The target is a MoaD/ThiS family protein from Chloroflexota: MRVTLFANFREHAGVKSFDLDLPACTTVQQAVEAIIQRYPALRRHWLNEAGEIHAHVHIFVNGEEYLTLPEAERTLLQPQDSLDFFPPVAGGQL

The starting design is a 66-residue minibinder: SLSPAGRRRRLITRRALKPVARKMEQFAREAKELGMPKPSEADANEVARTLFPAYAAQVEAELRRQ

Computed backbone of the complex, before any changes:
């Protein structure tokens, strides 16, 4: 699957985008944990001490925010899916 | 004067910018509440450009149903 990091997440990880090869039945939560294993500097930015994804970390699955999906962090991912990670971005004018 | 295809494209763009703006406003409120540093204008624009195609596709699908 294709992972893209935006804004300060790129700087924390040192990479803009990469492919992630995960087993079938991988959830959003498991993908987050796998990415952190590859880029450990992301951990404090993405997870609280209980290992839960911070509410202000916005994750889009194929252009749809995961919290709007019925299973949220338990949503199953497919190999062709894309994940986009956004921190909050101040000054969003159009 | 615009062609019918040009009018449709403008309609899709205009309607998709609204949910993009709302999401960017949500991000701005969260950043302020968390005391986060301001992102660069380039980073904010890239986020908006990335969100736009998904919302444009949703608008286009809605117009086909009408």
């Amino acid at each position: 699957m294709r992972v893209t990091l935006f804004a300060n997440f790129r700087e924390h990880a040192g990479v803009k985008s990469f492919d992630l090869d995960l087993p079938a039945c991988t959830t959003v939560q498991q993908a987050v944990e796998a990415i952190i294993q590859r880029y450990p500097a992301l951990r404090r930015h993405w997870l609280n001490e209980a290992g839960e994804i911070h509410a202000h970390v916005h994750i889009f699955v194929n252009g749809e925010e995961y919290l709007t999906l019925p299973e949220a962090e338990r949503t199953l991912l497919q190999p062709q899916d894309s994940l986009d990670f956004f921190p909050p971005v101040a000054g969003g004018q159009l | 004067s615009l062609s019918p295809a040009g009018r449709r494209r403008r309609l899709i763009t205009r309607r998709a910018l609204k949910p993009v703006a709302r999401k960017m406003e949500q991000f701005a409120r969260e950043a302020k509440e968390l005391g986060m540093p301001k992102p660069s204008e380039a980073d904010a624009n890239e986020v908006a450009r990335t969100l736009f195609p998904a919302y444009a596709a949703q608008v286009e699908a809605e117009l086909r149903r009408q």

The site spans the target's strand residues Phe6, His58, Phe60, Asp84 and Phe86, neighbouring helices and loops, and the tail from Pro87 to Leu94. The binder has two helices joined by a loop and begins without a reliable placement on the target. Every structure and every verdict on binding here comes from computation, not experiment. Each candidate mutates the parent sequence, the best binder so far, and is compared with it.

## Candidate 1: L34G

Leu34, in the binder's first helix, has no established contacts. With glycine there, computed binding goes down and the placement stays uncertain. Glycine's poor helix propensity may contribute. Leucine stays.

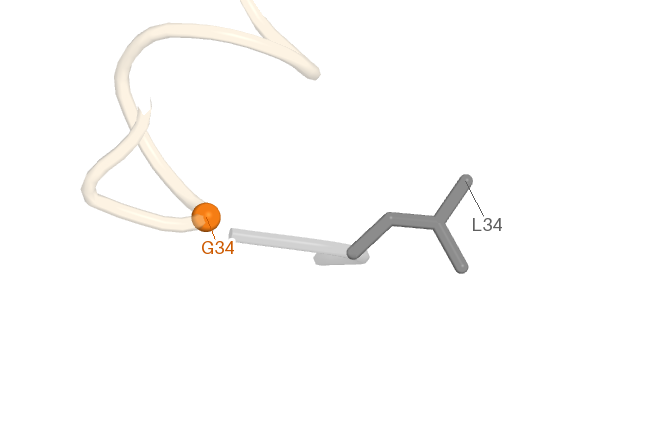
L34G, with the old binder laid onto the new pose and no target residue near enough to draw; close-ups show old side chains gray, new ones orange and target residues blue. The close-ups each come from a single predicted structure, whose polar contacts are dashed; the text counts only contacts that most of the models share.

## Candidate 2: A28Y

Ala28, in the same helix, also has no known partner. The tyrosine candidate ranks lower and is dropped. Neither version docks convincingly, so contacts cannot explain the difference.

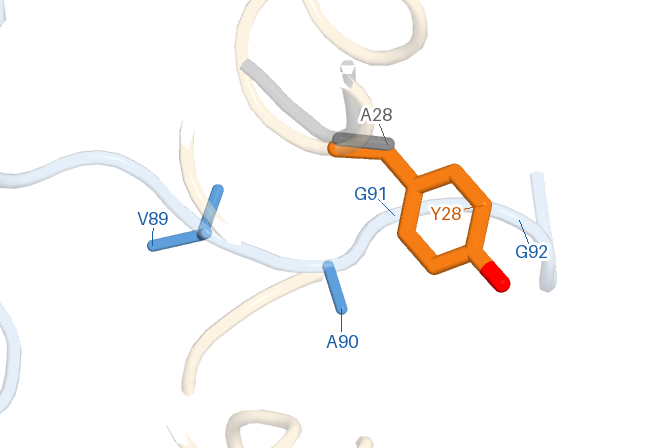
A28Y beside target Val89, Ala90, Gly91 and Gly92.

## Candidate 3: F27M

Phe27 is another first-helix residue without assigned contacts. Methionine brings a large predicted gain, and F27M enters the parent sequence. The binder now adopts a defined pose, with Met27 against target His58, Phe86, Pro88 and Val89. A flexible, nonpolar chain probably fits among these residues better than a rigid ring.

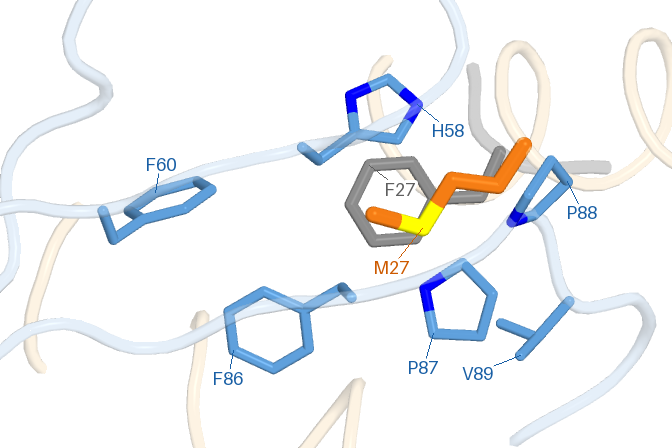
F27M with target His58, Phe60, Phe86, Pro88 and Val89.

## Candidate 4: A44R

Ala44, in the binder's second helix, rests against target Gly91. Predicted affinity is much lower with arginine, which is discarded. The defined pose disappears, perhaps because a long, charged side chain crowds the target's tail.

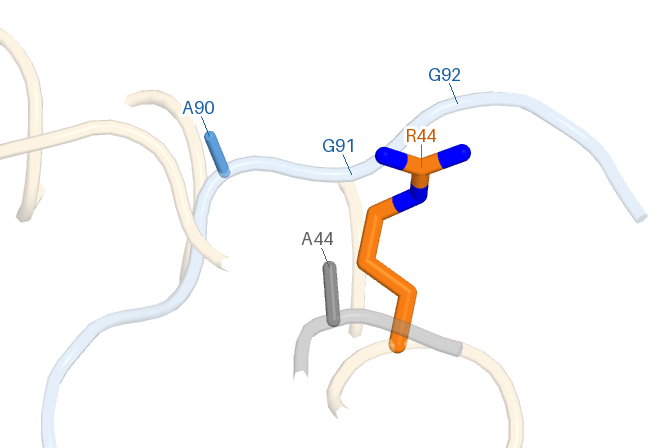
A44R near target Ala90, Gly91 and Gly92.

## Candidate 5: T50F

Thr50, further along the second helix, touches target Phe6 and Phe86. Phenylalanine gives a predicted loss, so threonine remains.

The ring meets target Phe60, Asp84 and Phe86 but leaves Phe6, while binder Pro39 picks up target Ala90. Binder Leu51 loses target Phe86, and hydrogen bonds from binder Ala28 and Asn45 to the backbone of target Val89 and Gln93, respectively, vanish. The extra bulk seems to displace neighbouring interactions.

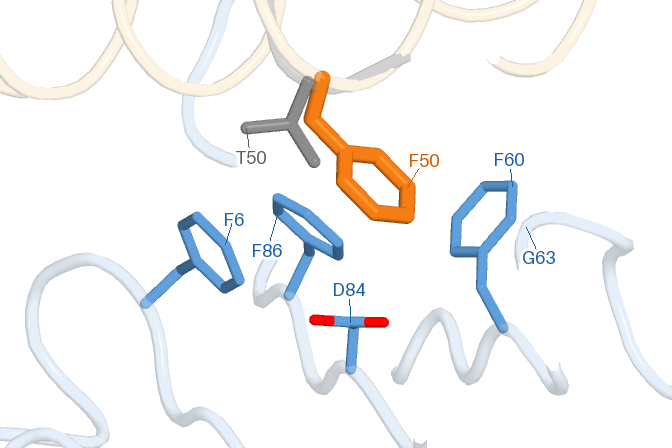
T50F with target Phe6, Phe60, Asp84 and Phe86.

## Candidate 6: E30V

Glu30, in the binder's first helix, lies against target His56 and Pro88 and hydrogen-bonds to His58. Computed binding goes down sharply with valine, and the mutation is rejected. No dependable pose remains. Valine cannot make that hydrogen bond and suits helices less well, either of which could matter.

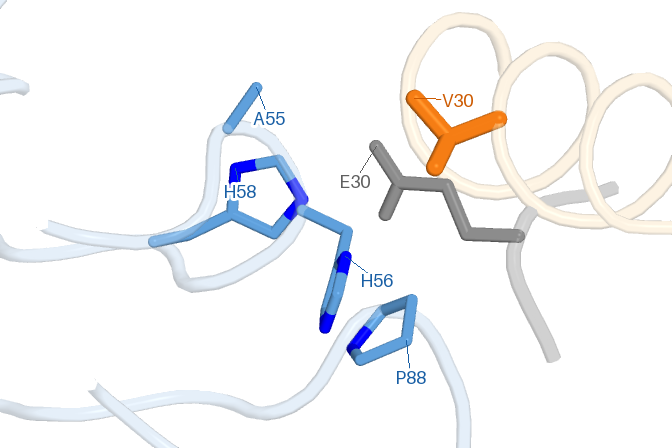
E30V with target His56, His58 and Pro88.

## Candidate 7: E41N

Glu41, early in the binder's second helix, makes no lasting contact with the target. The asparagine candidate ranks far lower and is set aside. Its docking becomes uncertain, which the contacts do not explain.

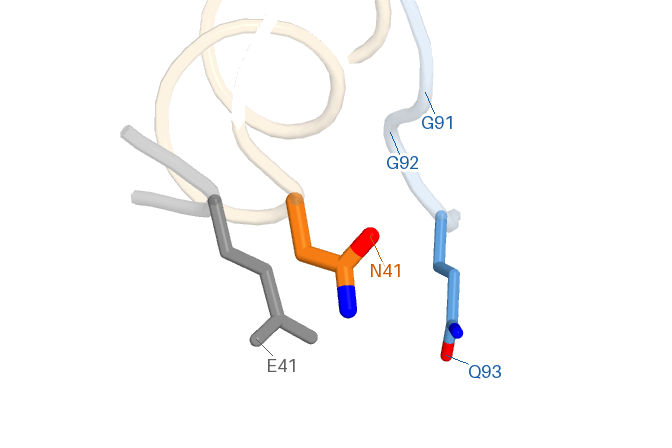
E41N laid onto the earlier pose, near target Gly91, Gly92 and Gln93.

## Candidate 8: E41R

The same unpartnered Glu41 becomes arginine, reversing its charge. A large predicted loss follows, and glutamate is retained. Again the pose dissolves. Both replacements remove a negative charge near the start of a helix, where it is often stabilizing, so the cause may lie within the binder.

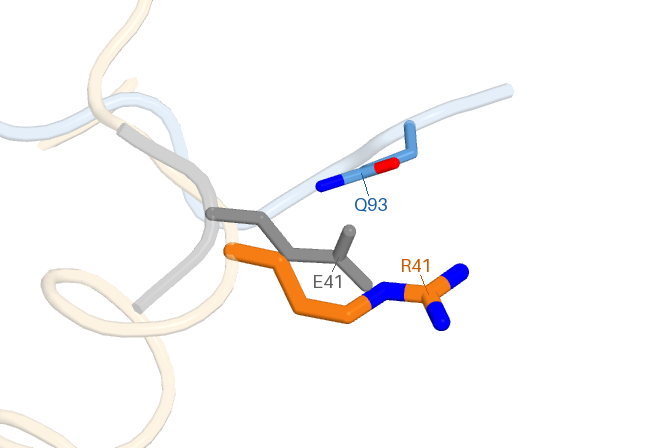
E41R near target Gln93.

## Candidate 9: A54F

Ala54, in the binder's second helix, touches only target Gly63. With phenylalanine, predicted affinity is much higher, and the parent sequence takes up A54F.

Phe54 keeps Gly63 and adds target Phe60, Asp84 and Phe86, while binder Pro39 gains target Ala90. The ring likely covers surface that alanine leaves open. Phe50 reached those same strand residues, but from position 54 no existing contact is sacrificed.

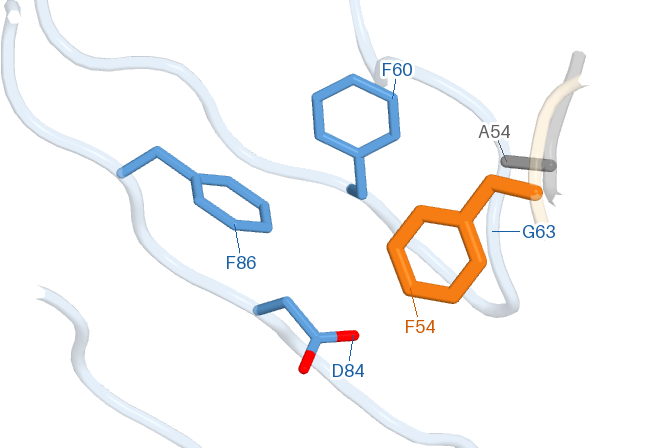
A54F with target Phe60, Gly63, Asp84 and Phe86.

## Candidate 10: V20F/M27H/A31D/E46Q

Binder Val20 has no regular partner, Met27 sits among target His58, Phe86, Pro88 and Val89, and Ala31 touches Pro88. Binder Glu46 contacts target Phe6 and forms a salt bridge with Arg10.

Computed binding falls steeply, and none of the mutations is kept. The binder loses its placement. Polar groups at two nonpolar contacts and the neutralized glutamate are plausible causes that cannot be separated.

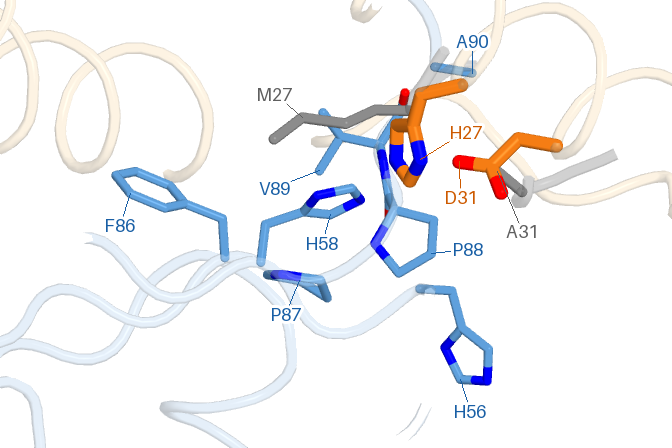
M27H and A31D laid onto the earlier pose, with target His58, Phe86, Pro88 and Val89.

## Candidate 11: P39S

Pro39, in the binder's loop, leans on target Val89 and Ala90. Serine ranks higher and joins the parent sequence. It keeps the Val89 contact and exchanges packing against Ala90 for a hydrogen bond to that residue's backbone. The new bond, or a more pliable loop, may account for the predicted gain.

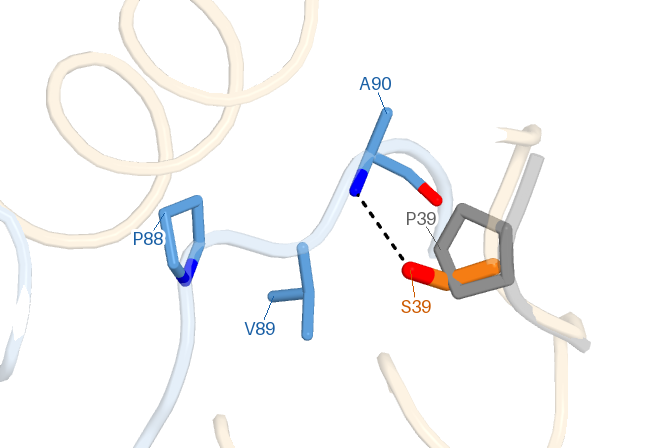
P39S beside target Pro88, Val89 and Ala90.

## Candidate 12: K23E/E30R/S39A/A44E

Binder Lys23 forms a salt bridge with target Glu65. Binder Glu30 and Ser39 hydrogen-bond to target His58 and Ala90, respectively, and binder Ala44 only grazes target Ala90 and Gly91.

Predicted affinity is far lower, leaving the parent sequence unchanged. No reliable pose emerges. Glu23 would face a like charge and alanine lacks serine's hydroxyl, but no single mutation can be blamed.

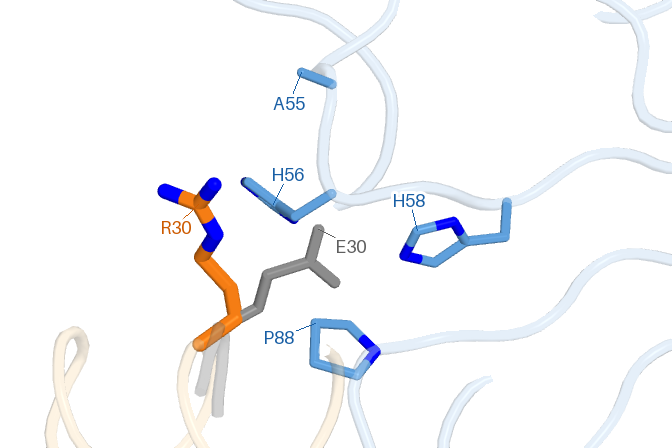
E30R laid onto the earlier pose, with target His56, His58 and Pro88.

## Candidate 13: K23S/L34A/E46D/F54W

Binder Lys23 and Glu46 pair with target Glu65 and Arg10, and binder Leu34 touches target His56. Binder Phe54 covers target Phe60, Gly63, Asp84 and Phe86.

The combination is a large predicted loss and is dropped. Its pose is unresolved. Removing a salt bridge, trimming leucine or enlarging the ring could each contribute.

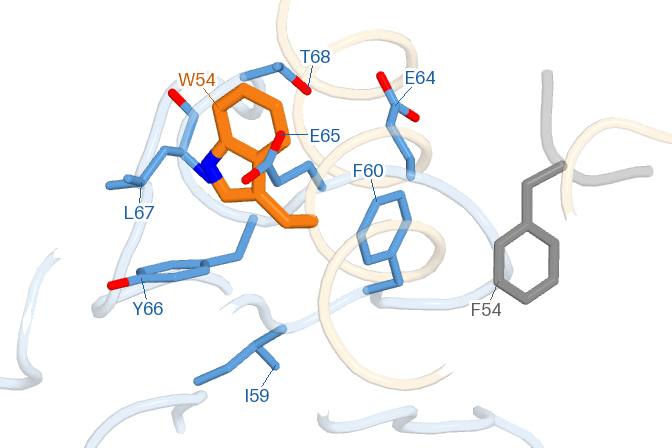
F54W laid onto the earlier pose, with target Ile59, Phe60 and Glu64 through Thr68.

## Candidate 14: E30W/A31Y/M36I/A44N

Binder Glu30, Ala31 and the loop residue Met36 all touch target Pro88, with Glu30 also engaging His56 and His58. Binder Ala44 skims the target's tail.

This candidate ranks much lower and goes no further. It has no settled placement. Two large rings may overcrowd Pro88, although the other mutations could share responsibility.

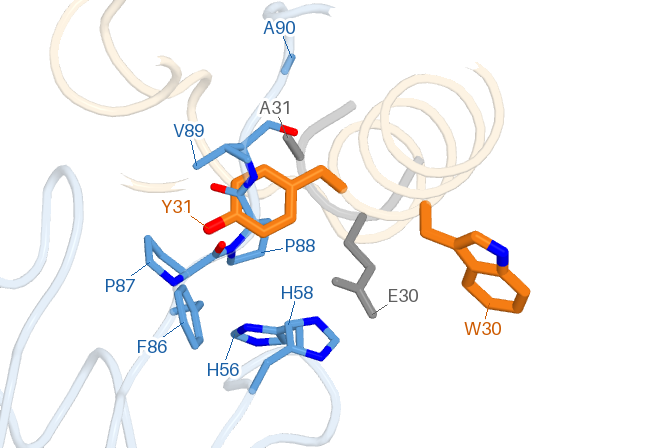
E30W and A31Y laid onto the earlier pose, with target His56, His58, Phe86 and Pro88.

## Candidate 15: M36K

Met36, in the binder's loop, has target Pro88 as its only partner. Lysine sends computed binding down sharply, so methionine stays. The pose is lost, suggesting that a positive charge is poorly tolerated against this nonpolar ring.

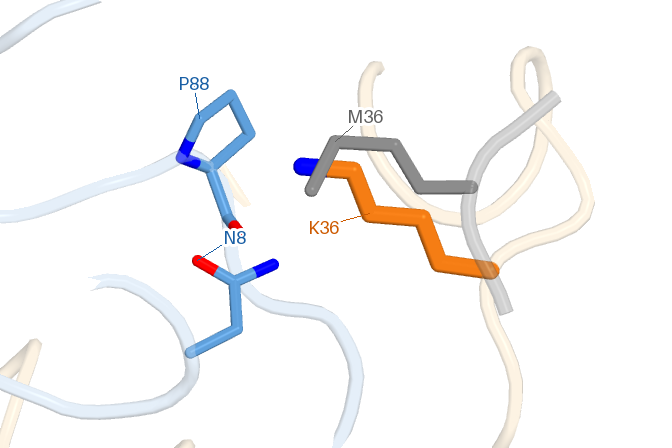
M36K laid onto the earlier pose, near target Asn8 and Pro88.

## Candidate 16: P19L/M36W/A42E/A48V

Binder Met36 touches target Pro88, while Pro19 in the binder's first helix and Ala42 and Ala48 in its second have no persistent contacts. Predicted affinity is higher, and all four mutations pass into the parent sequence.

Trp36 hydrogen-bonds to target Asn8 and nestles against Phe9, His56, Pro87 and Pro88. Val48 meets target Gly92, Gln93 and Leu94, whereas Leu19 and Glu42 remain unpartnered. Elsewhere, binder Leu17 gains target Leu94, and binder Lys23 touches and hydrogen-bonds to target His58. Binder Ser39 and Gln58 lose their hydrogen bonds to the backbone of target Ala90 and Gly63.

Broader nonpolar contact is a plausible explanation, but replacing proline may also steady the helix, and no mutation can be credited alone.

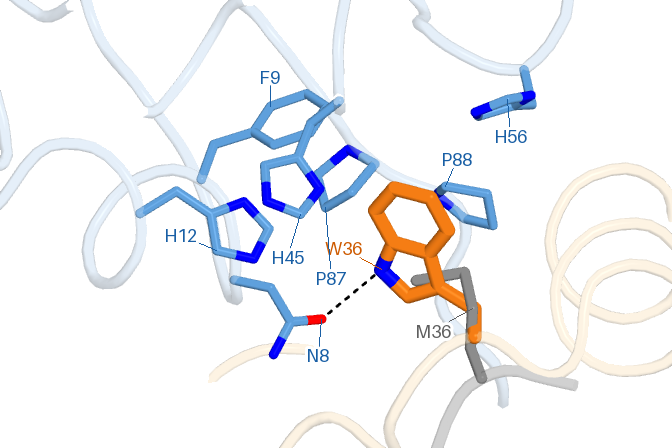
M36W with target Asn8, Phe9, His56, Pro87 and Pro88.

## Candidate 17: E46D

Binder Glu46 touches target Phe6 and pairs with Arg10. Computed binding is essentially unchanged with aspartate, and the parent sequence keeps glutamate. Asp46 preserves both interactions, though binder Leu17 loses target Leu94. Either acid appears long enough, so this mutation alone is unlikely to explain candidate 13.

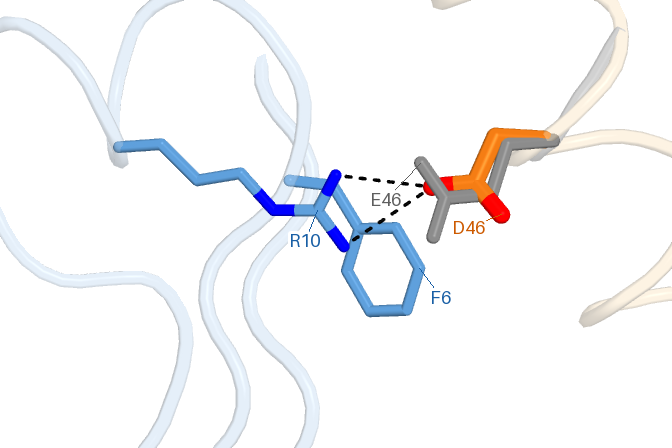
E46D with target Phe6 and Arg10.

## Candidate 18: F54Y

Binder Phe54 lies against target Phe60, Gly63, Asp84 and Phe86. Tyrosine ranks about level and is not adopted. It gives up Phe86, keeps the other contacts and adds a hydrogen bond to Asp84, changes that may offset each other.

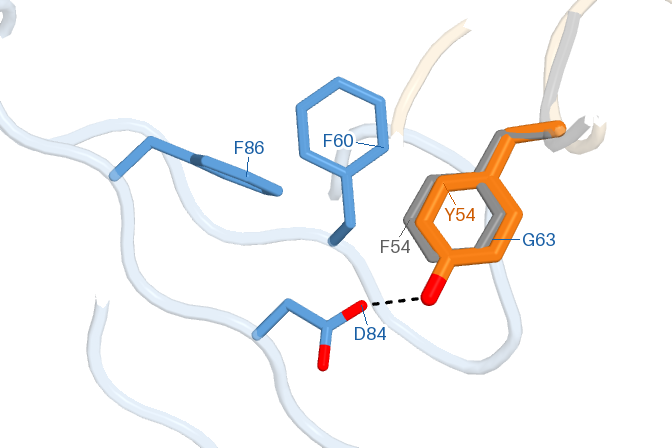
F54Y with target Phe60, Gly63, Asp84 and Phe86.

## What the target wants

Candidate 16 is the best overall, ranking far above the start with a confidently predicted interface. It carries P19L/F27M/M36W/P39S/A42E/A48V/A54F: SLSPAGRRRRLITRRALKLVARKMEQMAREAKELGWPKSSEEDANEVVRTLFPFYAAQVEAELRRQ

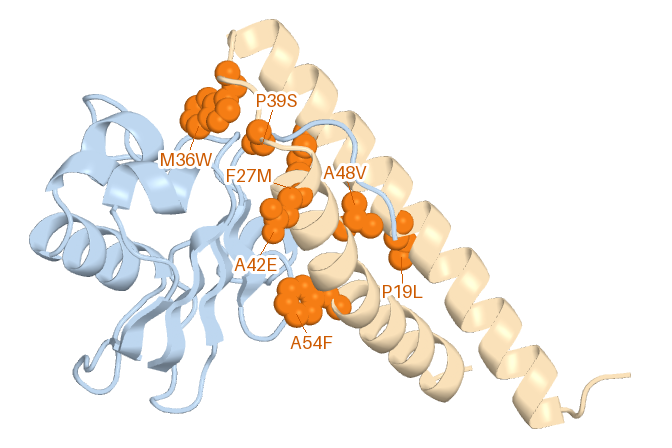
The final complex, with the target pale blue, the binder pale orange and side chains changed from the start as orange spheres.

The predictions favor nonpolar cover over the target's strands and tail. The clearest support is for methionine at binder position 27, between target His58, Phe86, Pro88 and Val89, and for phenylalanine or tyrosine at binder position 54, against target Phe60. Binder Trp36, near target Phe9 and Pro88, and binder Val48, along the tail, extend that cover, though their support comes only from a combined change.

Among the binder's polar residues, the predictions favor Glu30 facing target His58, either acid at position 46 facing target Arg10, and serine over proline at position 39. Binder Lys23 pairs with target Glu65 but is never varied alone.

In the binder, the predictions argue against phenylalanine at position 50, arginine at 44, lysine at 36 and valine at 30. They also favor retaining Glu41, even though it has no steady partner on the target.